The surface covered by this nanobody runs from the end of a helix, through a short loop, and onto a set of strands rich in hydrophobic side chains. It belongs to a toxin from Bdellovibrionota.

Target sequence: MFEWDNKKNEEIKKRHGISFEELEVCIKIDSVIIETPNENRNQNAFLTFLNDYPIIVPFEIRGDNYRLITAWPDRRYKDE

Starting nanobody: QVQLVESGGGLVQPGGSLRLSCAASGFTFESALMNWYRQVPGQGLEWVTSISRSGITAYADSVKGRFTVSRDNPKSTVSLQMNSLKPEDTGVYYCMALDLTPSVTMHWGQGTQVTVSS

Residues are numbered sequentially along each chain, not by an antibody scheme. All structures here are computed, as is every judgment that binding rises, falls or holds. Each trial mutates the binder and is compared with the reference, the best design so far.

Swapping in Ser54Pro/Ile56Ala is predicted to leave the nanobody a far weaker binder. In CDR2, Ser54 hydrogen-bonds to the target's Asp30, while Ile56 only grazes Asp30 and Val32. Proline removes the hydroxyl and constrains the loop, a plausible cost, though the mutations are not separated.

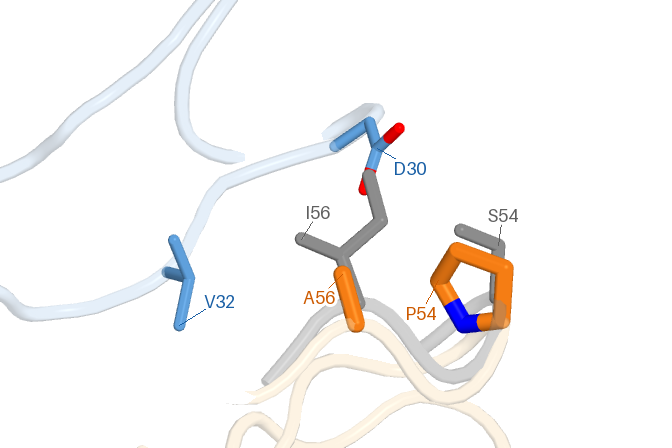
Ser54Pro/Ile56Ala near Asp30 and Val32, with old side chains gray, new ones orange and target residues blue. Only one of the repeated predictions is pictured each time, with dashes for its possible hydrogen bonds; the text goes by what most predictions agree on, which may be fewer bonds.

The likely effect of Ser50Leu/Ile56Ser is that binding gets much weaker. Ser50, also in CDR2, rests against the target's Ile33. Leucine would seem a natural partner for isoleucine, but the variant has no reliable modelled placement, and either mutation could be responsible.

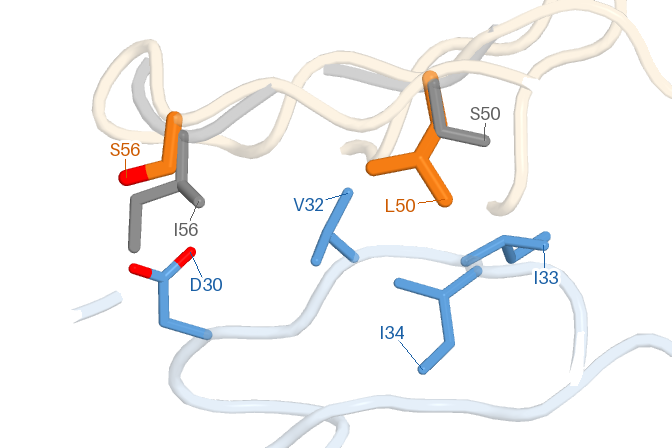
Ser50Leu/Ile56Ser, laid onto the reference pose, with the target's Asp30, Val32, Ile33 and Ile34.

Predicted affinity after Ser50Ile stands far below that of the reference. This time position 50 changes alone. Serine already reaches the target's Ile33, so a larger, branched side chain probably lacks room.

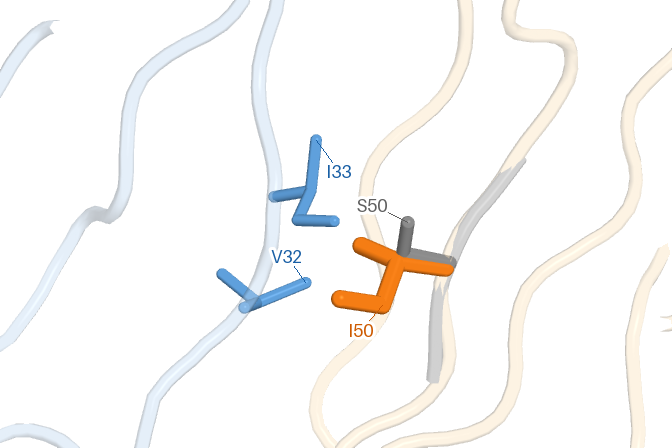
Ser50Ile, superimposed on the reference pose, beside the target's Val32 and Ile33.

Leu100Lys/Pro102Glu appears, in the prediction, to impair binding severely. In CDR3, Leu100 lies against the target's Lys28, which Pro102 just brushes. Glutamate might pair with that lysine, but the new Lys100 would bring a like charge beside it, and repulsion may contribute.

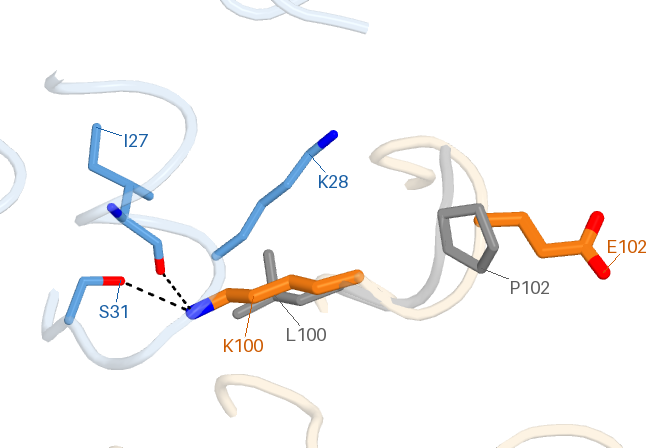
Leu100Lys/Pro102Glu near the target's Ile27, Lys28 and Ser31.

With Ser50Gln, the binder is expected to bind far more weakly than the reference. Glutamine is polar like serine, yet gives no dependable pose. Since isoleucine fares similarly, size rather than polarity seems to be the limit next to the target's Ile33.

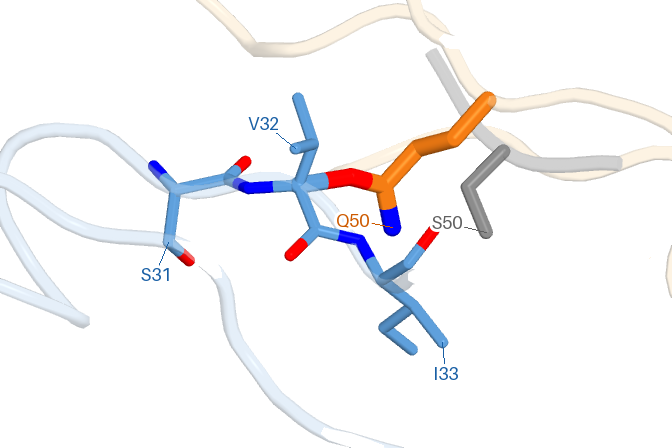
Ser50Gln with the target's Ser31, Val32 and Ile33.

The sequence containing Ser54Phe is predicted to bind more loosely. Phenylalanine cannot replace serine's hydrogen bond to the target's Asp30, and the docking becomes uncertain. This single mutation suggests that the carboxylate is better served by a small hydroxyl-bearing neighbor.

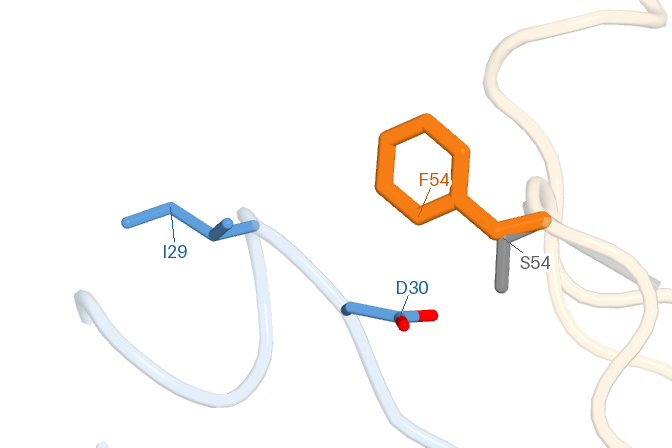
Ser54Phe beside the target's Ile29 and Asp30.

Swapping in Ser52Ile/Leu100Tyr is expected to make a much weaker binder. Ser52 in CDR2 also hydrogen-bonds to the target's Asp30, which an isoleucine side chain cannot do. Tyrosine meanwhile adds bulk where Leu100 meets the target's Lys28. Either could explain the loss.

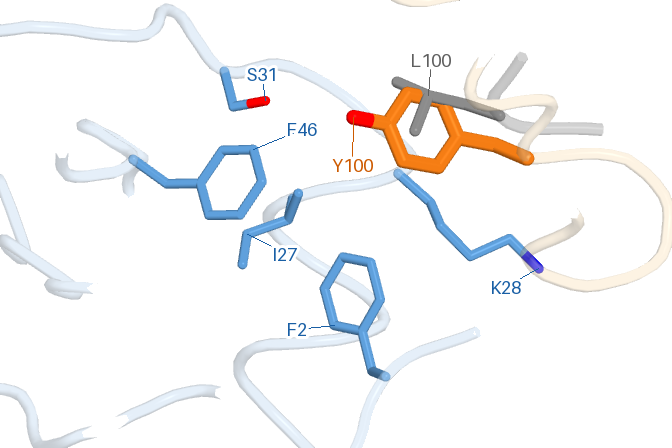
Leu100Tyr among the target's Phe2, Ile27, Lys28, Ser31 and Phe46.

The likely effect of Val104Thr is that binding stays about the same. Val104 in CDR3 makes a backbone-to-backbone hydrogen bond with the target's Met1 and leans on Phe2. The similarly shaped threonine instead contacts the target's Tyr66, apparently an even trade. The reference keeps valine.

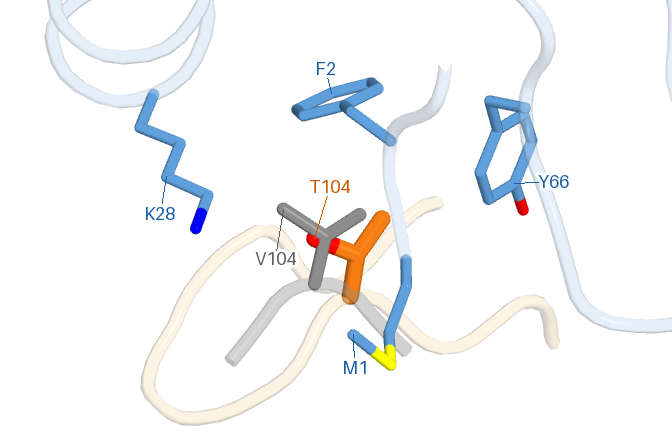
Val104Thr with the target's Met1, Phe2, Lys28 and Tyr66.

Computed affinity after Met106Ser stands above that of the reference. Methionine at this CDR3 position sits against the target's Ile61 and Tyr66. Serine gives up Ile61 but stays against Tyr66 and hydrogen-bonds to it, which probably accounts for the gain. Met106Ser is carried forward.

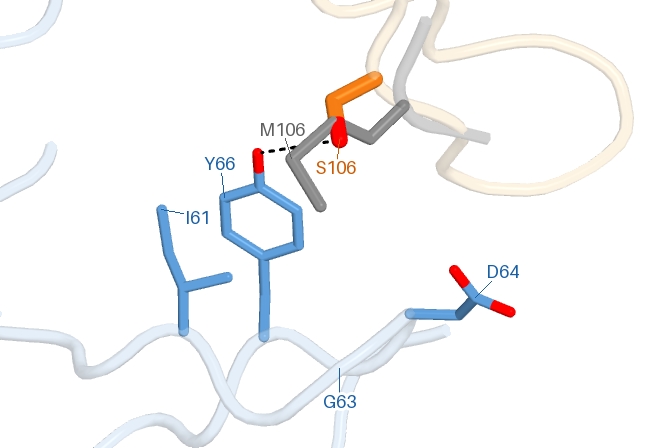
Met106Ser near the target's Ile61, Gly63, Asp64 and Tyr66.

Leu33Phe/Met96Phe/Ser106Glu appears to impair predicted binding greatly. Leu33 in CDR1 nestles among the target's Ser31, Val32, Ile33 and Phe46, while Met96 in CDR3 skims Ile33 and Tyr66. Two rings may crowd this patch, and glutamate replaces the serine bonded to Tyr66. The individual costs are unresolved.

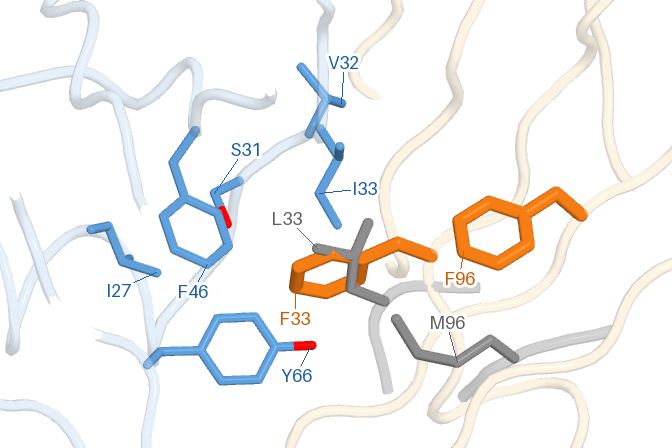
Leu33Phe/Met96Phe with the target's Ile27, Ser31, Val32, Ile33, Phe46 and Tyr66.

With Ile56Arg/Pro102Gly/Ser103Thr, the binder is predicted to bind more strongly than the reference. Where isoleucine made only glancing contact, the longer Arg56 lies along the target's Val32, Phe49 and Glu80 and hydrogen-bonds to the Glu80 backbone. Gly102, more flexible than proline, forms a backbone hydrogen bond with the target's Lys28. Thr103 meets the target's Met1, whereas serine had no steady partner.

Elsewhere, the binder's Ser52 and Ala58 gain contact with the target's Val32 and Ile34 respectively, while Leu100 loses the target's Ile27. The three mutations share the credit, and all enter the reference.

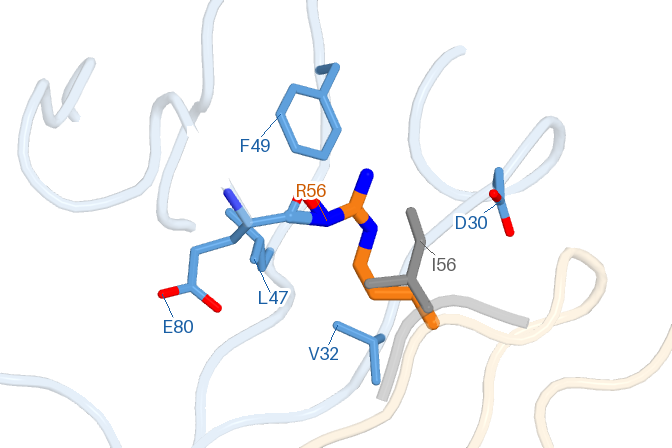
Ile56Arg with the target's Asp30, Val32, Leu47, Phe49 and Glu80.

The sequence containing Ser50Lys/Ser54Gly is expected to bind far more loosely. Lysine puts a long, charged chain against the target's Ile33, and glycine removes a hydroxyl bonded to Asp30. Both fit the earlier losses at these positions.

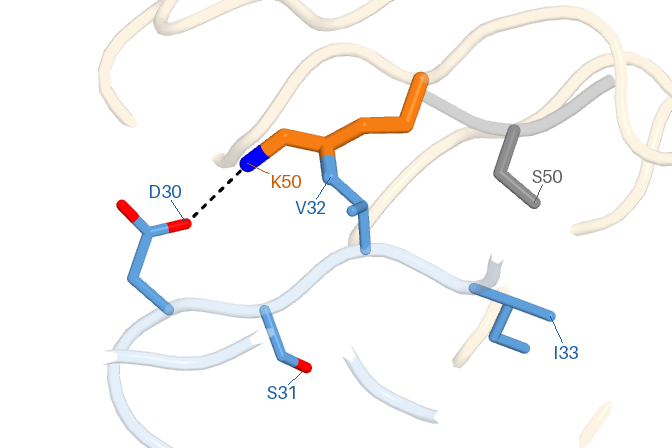
Ser50Lys near the target's Asp30, Ser31, Val32 and Ile33.

Swapping in Ala58Phe/Leu100Ile/Val104Pro leaves a far weaker binder in the model. Phenylalanine may be too big where Ala58 of CDR2 meets the target's Ile34. Isoleucine moves the side-chain branch beside the target's Lys28, and proline, lacking an amide hydrogen, may disturb backbone pairing with Met1. No trustworthy pose emerges to distinguish these explanations.

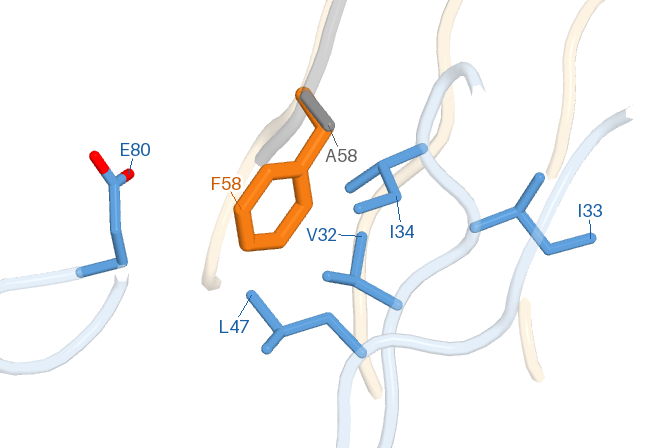
Ala58Phe, overlaid on the reference pose, with the target's Val32, Ile33, Ile34, Leu47 and Glu80.

The likely effect of Leu33Trp/Ser54Asn is that binding gets much weaker. Tryptophan is far bulkier than the leucine lying against the target's Ser31, Val32, Ile33 and Phe46. Asparagine can donate hydrogen bonds, but may not meet the target's Asp30 as serine does.

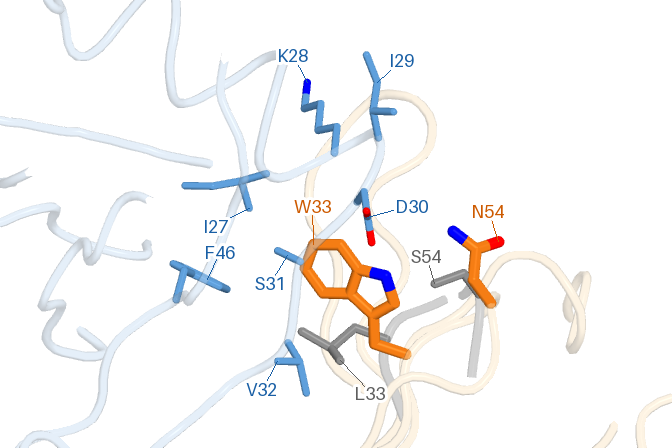
Leu33Trp/Ser54Asn with the target's Ile27 through Val32 and Phe46.

Predicted affinity after Leu33Phe stands far below that of the reference. Phenylalanine alone is thus enough to unsettle the modelled complex. The patch around the target's Ile33 and Phe46 is hydrophobic, but it seems unable to accommodate a rigid ring.

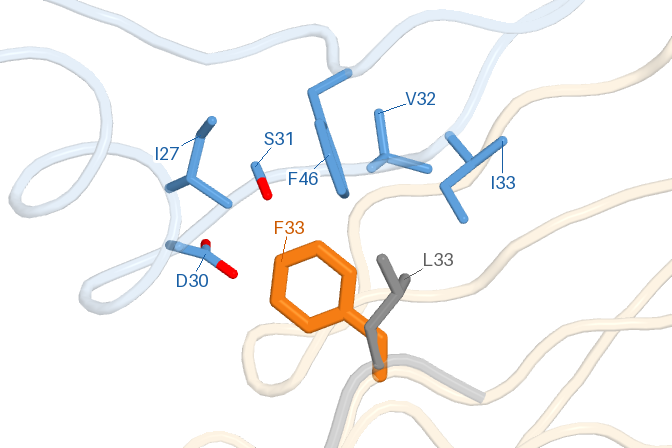
Leu33Phe among the target's Ile27, Asp30, Ser31, Val32, Ile33 and Phe46.

Leu33Met/Ala58Gly appears to improve predicted binding. Methionine keeps leucine's target partners, Ser31, Val32, Ile33 and Phe46, and its flexible chain may fit them more easily. Gly58 gives up alanine's packing on the target's Ile34 and only skims that strand. The binder's Arg53 now rests against the target's Asp30 but loses backbone-mediated hydrogen bonds with Lys28 and Asp30. These contacts do not clearly explain the gain. Both mutations are carried forward.

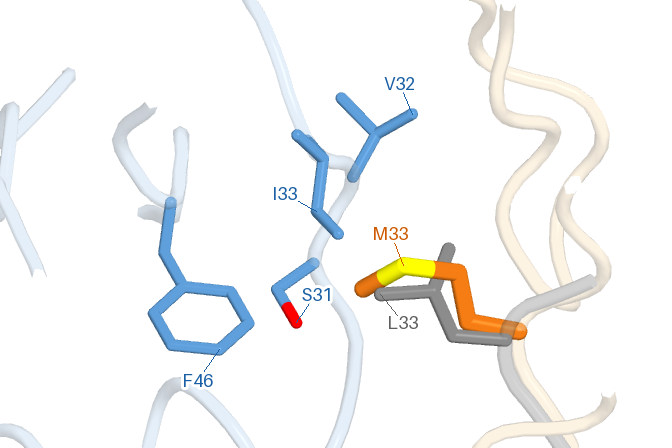
Leu33Met with the target's Ser31, Val32, Ile33 and Phe46.

With Arg53Thr/Leu98Tyr, the binder is expected to bind far more weakly than the reference. Arg53 in CDR2 hydrogen-bonds to the backbone of the target's Ile29, whereas threonine bonds to Asp30. In CDR3, Leu98 touches the target's Phe46 and Tyr66, but tyrosine retains only Tyr66. The binder's Val104 picks up the target's Lys28, while Gly102 loses its hydrogen bond there. The losses apparently outweigh the new contacts, though neither mutation is isolated.

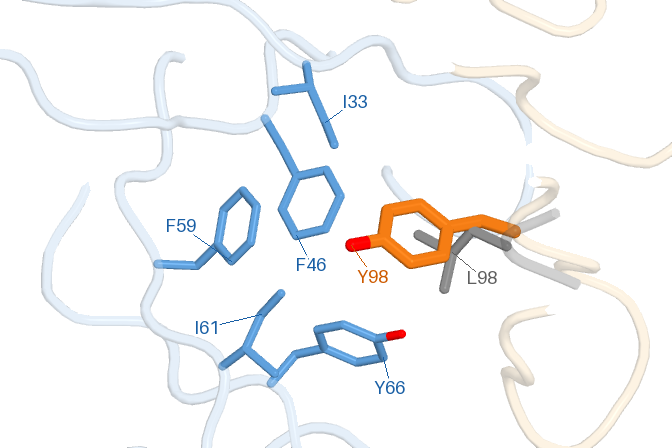
Leu98Tyr with the target's Ile33, Phe46, Phe59, Ile61 and Tyr66.

The best design overall carries Leu33Met/Ile56Arg/Ala58Gly/Pro102Gly/Ser103Thr/Met106Ser. It is predicted to bind far better than the starting nanobody, with a confidently modelled interface.

Final sequence: QVQLVESGGGLVQPGGSLRLSCAASGFTFESAMMNWYRQVPGQGLEWVTSISRSGRTGYADSVKGRFTVSRDNPKSTVSLQMNSLKPEDTGVYYCMALDLTGTVTSHWGQGTQVTVSS

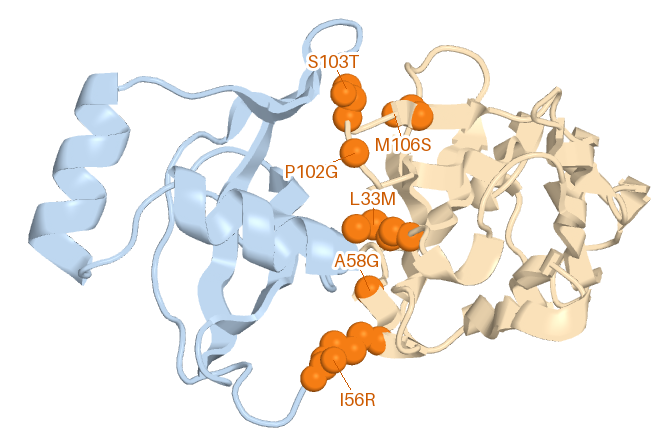
The final complex, with the target pale blue, the binder pale orange and side chains that differ from the start as orange spheres.

On the target's hydrophobic face, around Val32, Ile33 and Phe46, the predictions favor a close fit over added bulk. That means methionine or leucine at binder position 33, serine at 50, and glycine or alanine at 58. The binder's framework Trp47, never varied, covers the target's Ile33 through Glu35, and Leu98 bridges the target's Phe46 and Tyr66.

Around the target's Asp30, the favored partners are hydrogen-bond donors: the binder's Ser52 and Ser54, flanked by Arg53 and Arg56. In the final model Arg56 forms a salt bridge with Asp30 and also reaches the target's Phe49 and Glu80. In CDR3, the predictions favor leucine at 100 against the target's Ile27 and Lys28, glycine at 102 bonding to Lys28, valine or threonine at 104, and a small hydroxyl at 106 for the target's Tyr66.

The changes to avoid, by these predictions, are aromatic rings at binder position 33, larger side chains at 50, and replacement of the serines that face the target's Asp30.